A binder for this site on the DUF4325 domain-containing protein from Bacillales has to match a mixed surface. Its helices and loops present hydrophobic side chains alongside hydroxyls and charges of both signs. Covering the hydrophobic groups is generally favorable, but each polar group buried with them gives up water and needs a new partner. The binder here is a nanobody. All structures, and all effects on binding, come from computation rather than measurement.

Target sequence: MKISVKKVIDSNIAVSASKGELLFKEVSNALLQNDYVELDFSEITDLTTAFLNVAIGHLYKNFSSEELNEKLKLLNLDELDMYLVTQVIQRVKKNEEEEEEFKQLIKEVLDDGESSSY

Starting nanobody: QVQLQESGGGLVQPGGSLRLSCAASGFTFEEYNMYWVRQAPEKGLEWVSTIFPGGDDTYYKDSVKGRFTVSRDNAKNTLYLQMNSLKPEDAAQYYCAALYKTSSVTLLYRGQGTQVTVSS

Residues are numbered sequentially along each chain, not by an antibody scheme, and belong to the binder unless marked as the target's. Each variant is made from the working design, the best so far, and compared with it.

What does V105->L, in CDR3, do to the starting design?

Prediction: Predicted affinity decreases sharply. V105 has no steady contact with the target, yet with leucine the nanobody cannot be placed reliably. The substitution adds a carbon and moves the branch away from the backbone, which might alter the loop, but the contacts do not explain the loss. The start remains the working design.

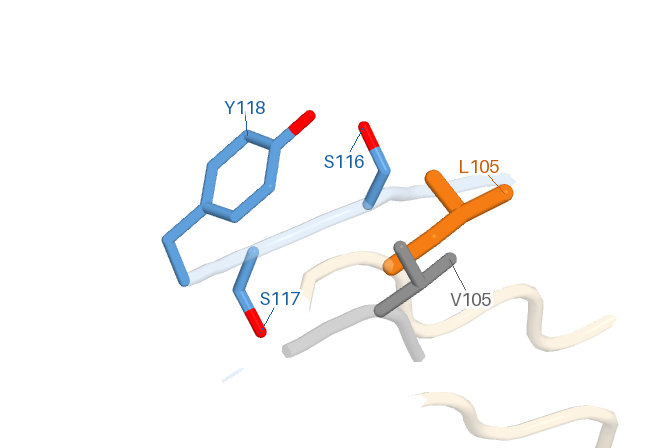
V105->L is overlaid on the earlier pose, with the old side chain in gray, the new one in orange and target S116, S117 and Y118 in blue. Here and below, any dashes link polar atoms that lie close in one sampled model; only those that persist from model to model count as bonds in the text.

What if V105->L comes together with K101->E, also in CDR3?

Prediction: Predicted binding is greatly improved, and this variant becomes the working design. Like the lysine, E101 lies against target T49 and shares a main-chain hydrogen bond with it, but it adds a further hydrogen bond to that residue. L105 now meets target S117. Framework V37 and L45 gain hydrophobic contacts with target I106 and L110, while Y60 loses a hydrogen bond to target N95.

Only K101->E separates this variant from the previous one, so glutamate makes the difference when L105 is present. Its carboxylate can accept hydrogen bonds, as the lysine side chain cannot, and may also sit more comfortably near the positive target R91.

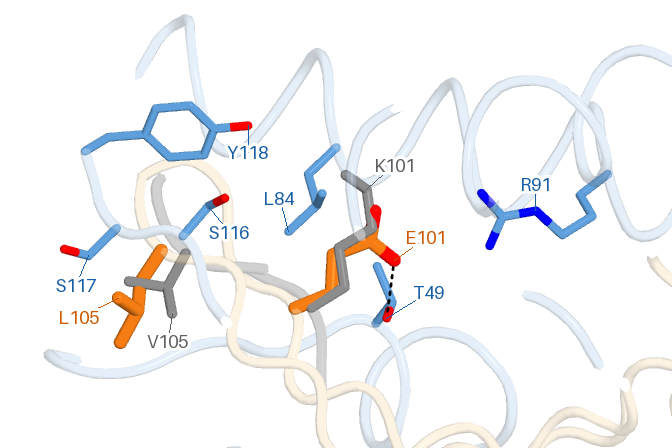
K101->E and V105->L are shown with target T49, L84, R91 and S117.

How does the design respond to F52->S in CDR2 with L108->I in CDR3?

Prediction: Predicted affinity is much lower. In the working design, the F52 ring rests against target N53 and R91, and L108 against target V109 and L110. The variant has no dependable binding orientation. Removing the ring or reshaping the aliphatic side chain could each spoil the fit, and this pair cannot separate the two.

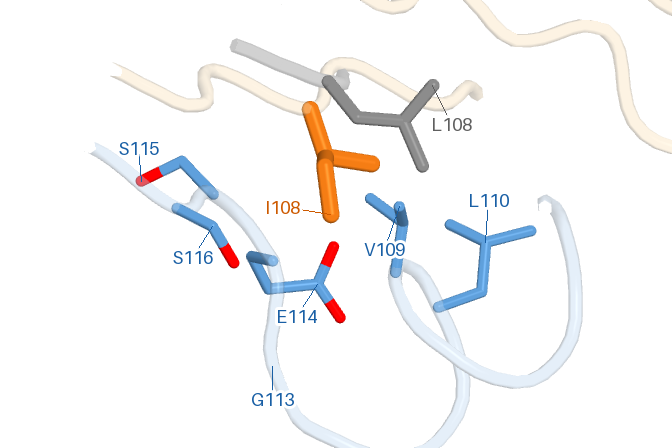
L108->I is overlaid on the earlier pose beside target V109 and L110.

What follows from F52->T alone?

Prediction: There is a large decrease in predicted affinity, and the modelled complex becomes uncertain. Threonine is short and partly polar, so it probably cannot replace the broad face that phenylalanine offers to target N53 and R91.

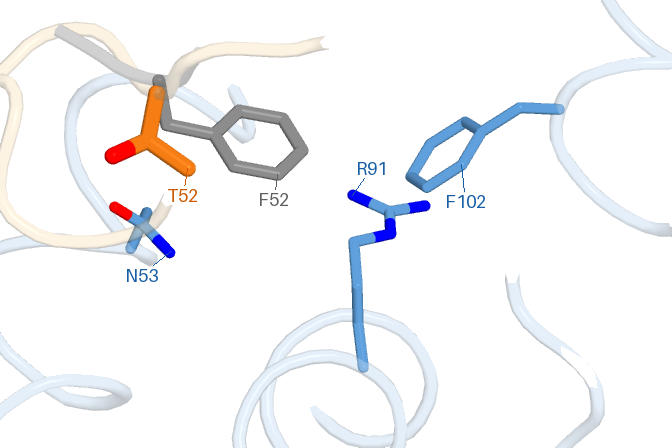
F52->T appears on the earlier pose with target N53, R91 and F102.

What about the CDR3 neighbors L108->Q and Y109->L?

Prediction: Predicted binding is strongly reduced, with no reliable placement on the target. Glutamine puts a polar amide where L108 meets the hydrophobic target V109 and L110, a plausible cost. Y109 makes no consistent target contact, but its ring may support the loop, so either substitution could be responsible.

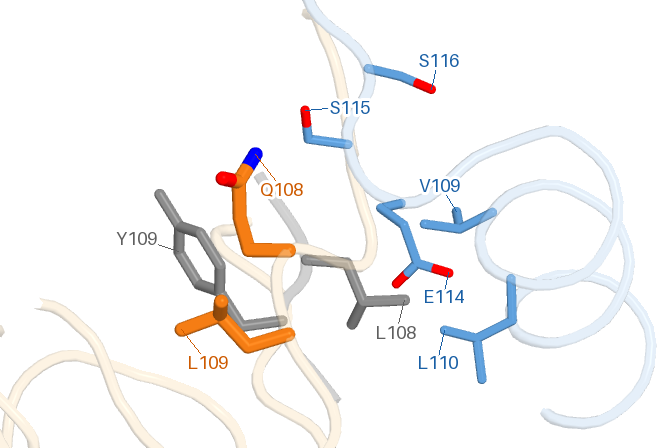
L108->Q and Y109->L are laid onto the earlier pose near target V109, L110 and E114.

How do S103->P and S104->E, in the middle of CDR3, fare?

Prediction: The pair gives far lower predicted affinity. S103 touches target L80 and hydrogen-bonds to target D81, whereas S104 only grazes target Y118. Proline has no hydrogen-bond donor and restricts the backbone, and glutamate adds negative charge to a loop that approaches an aspartate. Either might explain why no clear binding mode emerges.

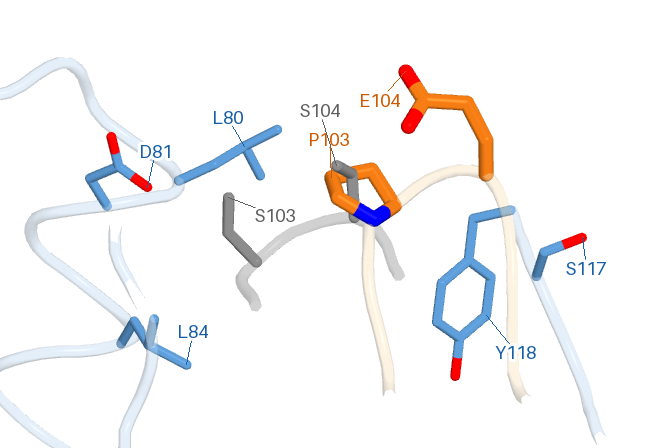
S103->P and S104->E are set on the earlier pose with target L80, D81 and Y118.

What is the effect of Y32->F in CDR1?

Prediction: Predicted affinity decreases. The substitution removes only a hydroxyl, and both rings make just a glancing contact with target A50. Elsewhere, Y59 loses its packing against target R91, while a presumably unfavorable approach of binder K61 to target K103 also disappears. The contacts at position 32 itself do not explain the result.

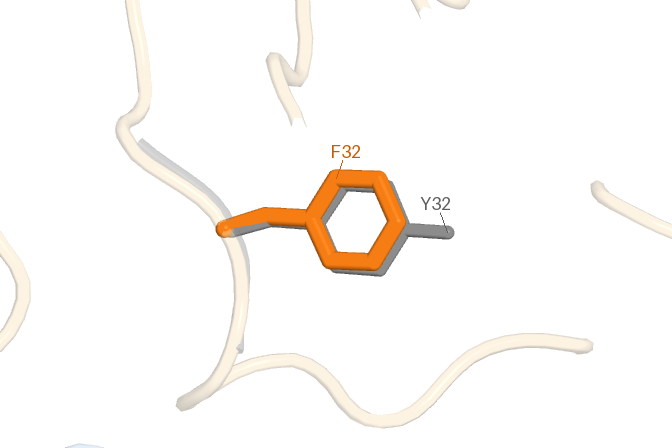
Y32->F is shown with no target residue close enough to be drawn.

What happens when CDR3 takes S103->G and L105->I?

Prediction: Predicted binding is greatly reduced, and the variant's contacts cannot be assigned with confidence. Glycine removes the serine hydroxyl beside target D81 and makes the backbone more flexible. Isoleucine changes the branching of the residue that lies against target S117. Both may contribute.

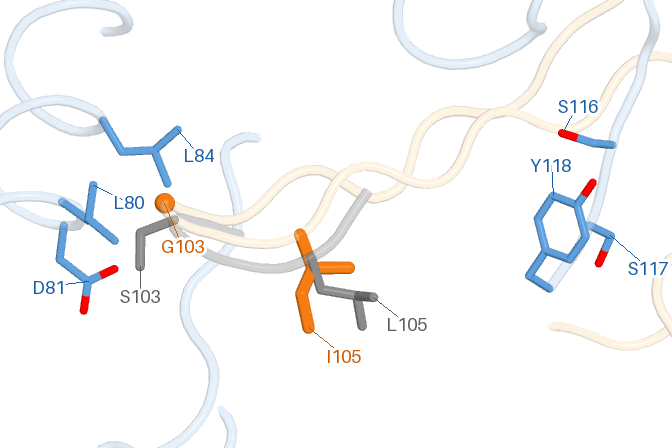
S103->G and L105->I are shown with target L80, D81 and S117.

How does F52->K in CDR2 compare with the working design?

Prediction: Its predicted affinity is far lower, and no trustworthy complex is modelled. Lysine is long but has no flat ring to lay against target N53 and R91, and its charge could repel the arginine. Since neutral threonine also fares poorly, loss of the ring is the simpler shared explanation.

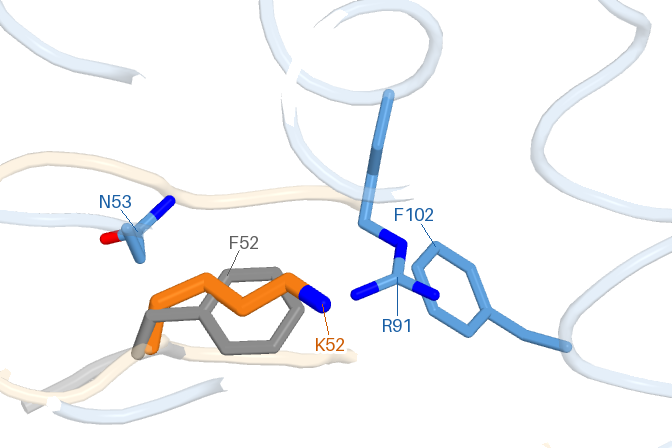
F52->K is overlaid on the earlier pose among target N53, R91 and F102.

What do two aromatic substitutions, E30->F in CDR1 and G54->W in CDR2, bring?

Prediction: Predicted affinity decreases steeply. E30 lies along target S16 and S18 and hydrogen-bonds to target A17 and S18, while G54 sits at the edge of contact with target A17, V54 and H58. The variant finds no convincing orientation. Phenylalanine cannot make glutamate's side-chain hydrogen bonds, and tryptophan may not fit in the space left by glycine, but neither effect is isolated.

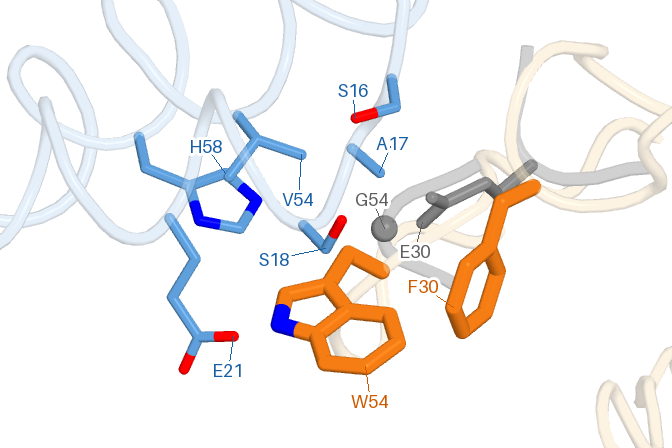
E30->F and G54->W are shown with target S16, A17, S18, V54 and H58.

What comes of T102->V in CDR3?

Prediction: Predicted binding is much reduced. T102 only brushes target L47, T48 and L84, yet valine leaves the binding mode unresolved. The two side chains are similar in shape, with a methyl replacing a hydroxyl. That hydroxyl may help organize the loop, though these light contacts do not account for so large a loss.

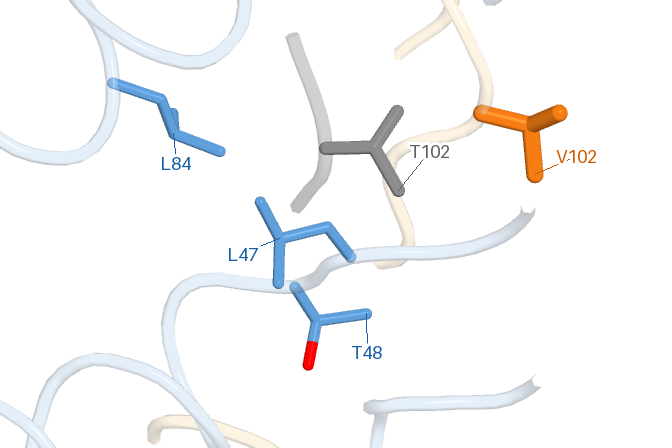
T102->V is placed on the earlier pose beside target L47, T48 and L84.

What if E30->S in CDR1 is combined with E101->K in CDR3?

Prediction: Predicted affinity is much lower, and the nanobody's position becomes uncertain. Serine may be too short to reproduce E30's bonding to target S18, and lysine probably forfeits the extra hydrogen bond to target T49. The variant also restores the K101 and L105 pairing that fares poorly in the first variant, so it says little about E30->S itself.

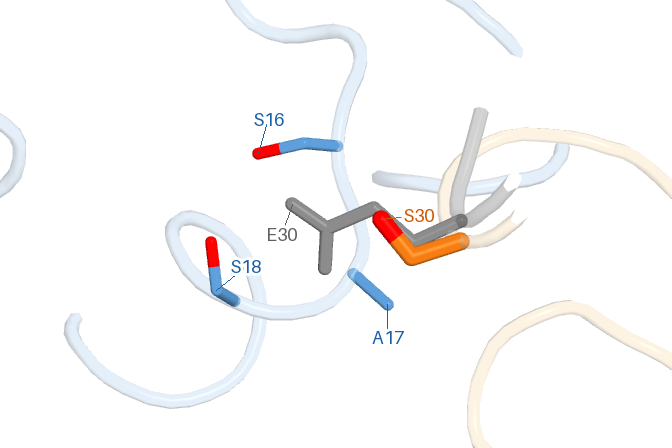
E30->S appears on the earlier pose with target S16, A17 and S18.

How does F52->S in CDR2 behave on its own?

Prediction: Predicted affinity decreases greatly, with no well-defined complex. Serine, threonine and lysine all give the same result, supporting the inference that ring packing against target N53 and R91 matters. F52->S is thus enough to explain the earlier loss alongside L108->I, whose own effect remains unknown.

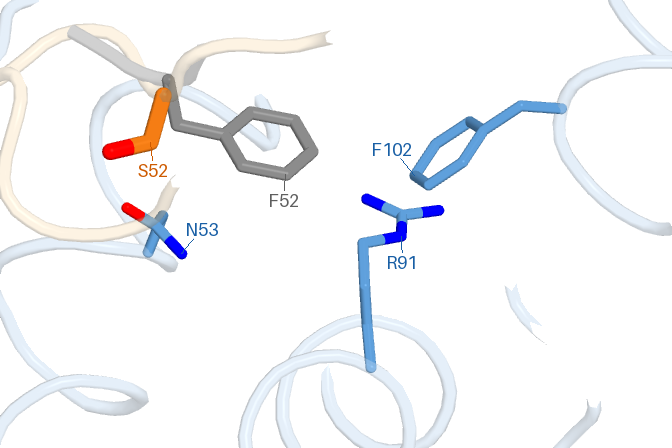
F52->S is laid onto the earlier pose with target N53, R91 and F102.

What results from Y35->L in CDR1 with S104->G in CDR3?

Prediction: Predicted binding is sharply reduced. Y35 nestles against the hydrophobic target F102 and I106, and S104 only skims target Y118. The variant cannot be positioned with confidence. Leucine is hydrophobic but may cover this helix less well than a ring does, while glycine may loosen CDR3.

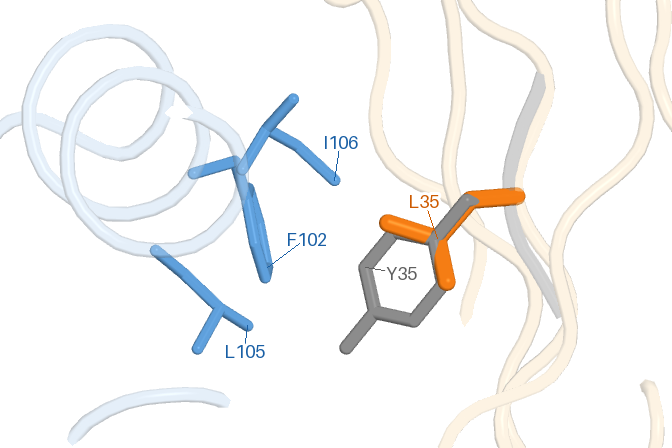
Y35->L is overlaid on the earlier pose near target F102, L105 and I106.

What do two charge reversals, E31->K in CDR1 and E101->K in CDR3, do?

Prediction: They give far lower predicted affinity and no dependable interface. E31 rests on target V15 and S16 without a salt bridge, so its contacts show no clear need for a negative charge. Returning lysine to the position beside target T49, with L105 present, could account for the loss by itself.

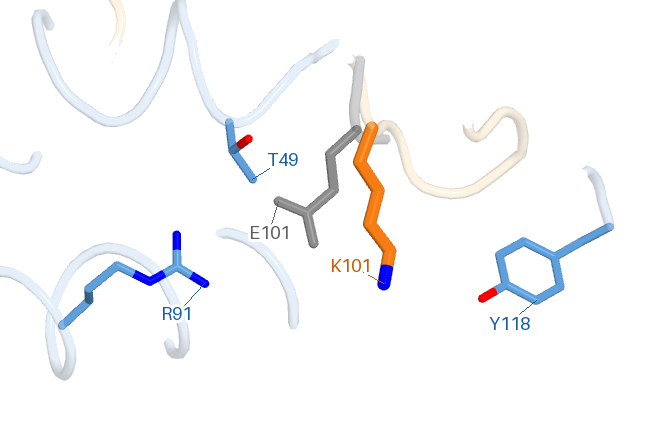
E101->K is set on the earlier pose with target T49, R91 and Y118.

How does S103->R in CDR3 fare?

Prediction: Predicted affinity is lower. Arginine keeps the contact with target L80 and replaces serine's hydrogen bond with salt bridges to target D78 and D81. Further salt bridges form from E101 to target R91 and from R110 to target E114. The cost of desolvating charges and immobilizing a long side chain may outweigh these gains, but the contacts alone do not explain the decrease.

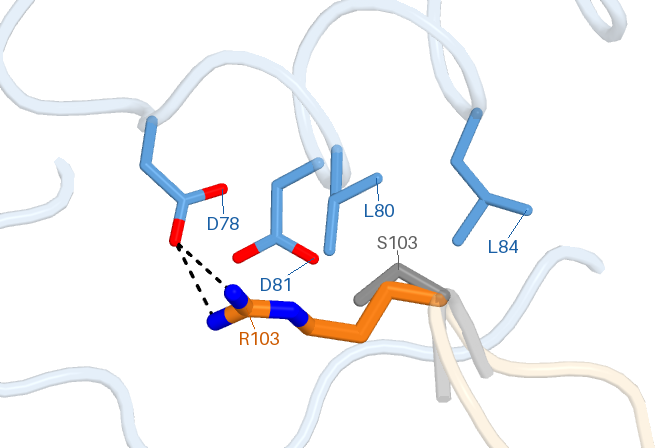
S103->R is shown with target D78, L80, D81 and L84.

What about G54->K and T58->A, both in CDR2?

Prediction: Predicted binding is heavily reduced, and no reliable arrangement emerges. G54 lies close to target A17, V54 and H58, while T58 has no persistent target contact. As with tryptophan, lysine might crowd the site or disturb a backbone shape that suits glycine. Neither replacement of G54 is tested alone, however.

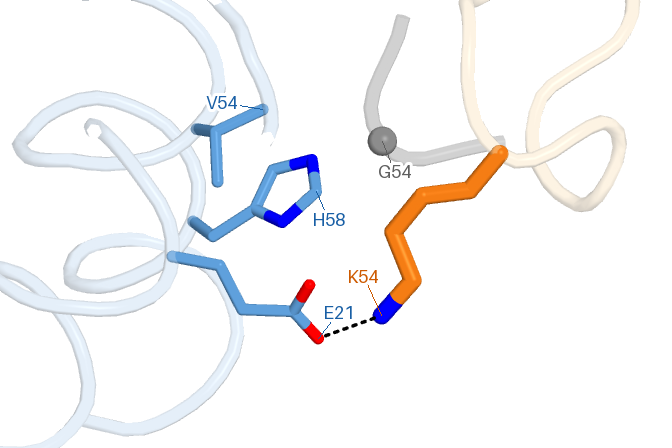
G54->K is shown beside target E21, V54 and H58.

What does P53->V do in the same loop?

Prediction: A large decrease in predicted affinity follows. P53 fits against two small target residues, A17 and A50, whereas the valine variant has no secure placement. Valine is also nonpolar and similar in size, which suggests that proline's ring shape or backbone restraint is what counts, perhaps by positioning F52.

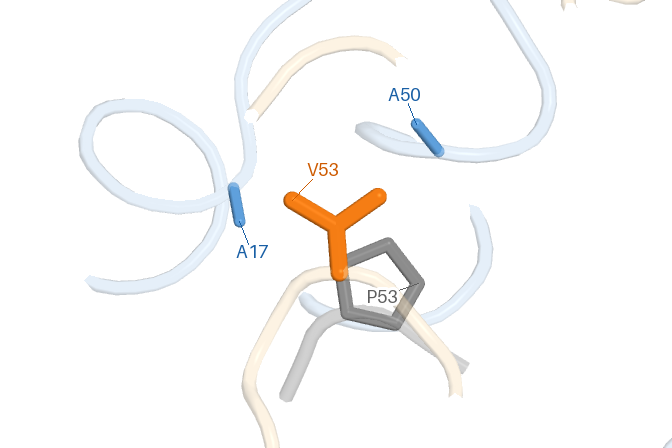
P53->V is shown with target A17 and A50.

What is the effect of L107->K in CDR3?

Prediction: Predicted affinity increases, and this variant becomes the working design. L107 only grazes target S116, and K107 has no steady partner. Elsewhere, W47 and T50 gain packing against target E97, to which T50 also hydrogen-bonds, while packing of E30 on target S18 and of V37 on target I106 is lost. Lysine may suit a water-exposed position better than leucine, but no direct contact explains the gain.

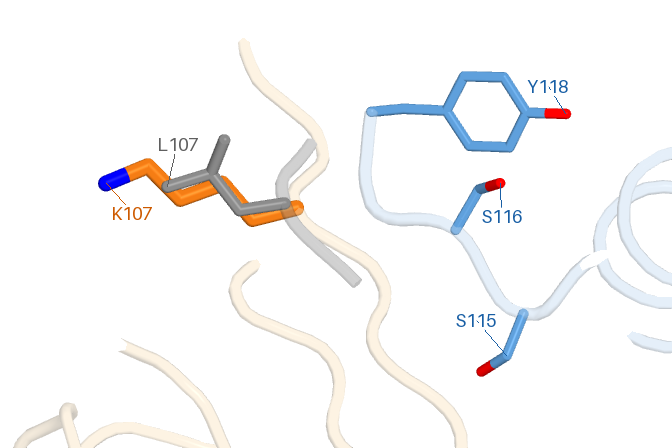
L107->K is shown near target S115, S116 and Y118.

This last variant is the best overall. It carries K101->E, V105->L and L107->K, its modelled interface is confident, and its predicted affinity is far higher than that of the start.

Final nanobody: QVQLQESGGGLVQPGGSLRLSCAASGFTFEEYNMYWVRQAPEKGLEWVSTIFPGGDDTYYKDSVKGRFTVSRDNAKNTLYLQMNSLKPEDAAQYYCAALYETSSLTKLYRGQGTQVTVSS

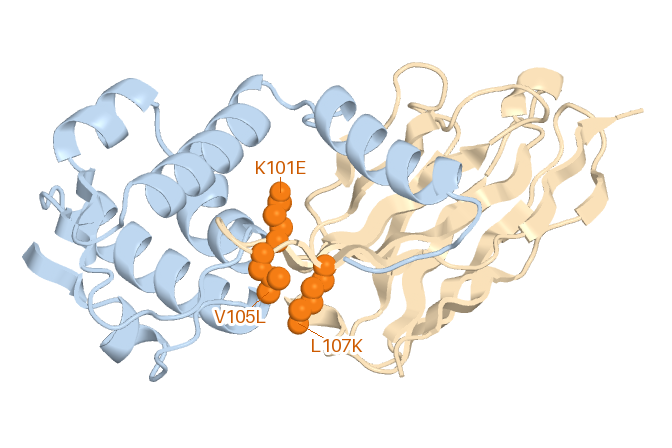
The whole final complex has the target in pale blue, the binder in pale orange and the side chains that differ from the start as orange spheres.

For this target, the predictions favor an aromatic ring at binder position 52 against target N53 and R91, followed by proline against target A17 and A50. In CDR3 they favor glutamate at 101 bonded to target T49, threonine at 102, and a small hydrogen-bonding serine at 103 facing target D81. At the margins, they prefer tyrosine to phenylalanine at 32 and lysine to leucine at 107.

The modelled interface also uses Y35, V37, L45, W47 and L108 to cover the hydrophobic stretch of target F102, I106 and V109, with polar links from E30 to target S18 and from D57 to target H58 and K61. Keeping these residues, and glycine at 54, is consistent with the predictions, although none is tested alone.

The changes to avoid, by these predictions, are small polar or positive residues at 52, valine at 53 or 102, and lysine at 101 together with leucine at 105. Arginine at 103 is also disfavored, despite the salt bridges it adds.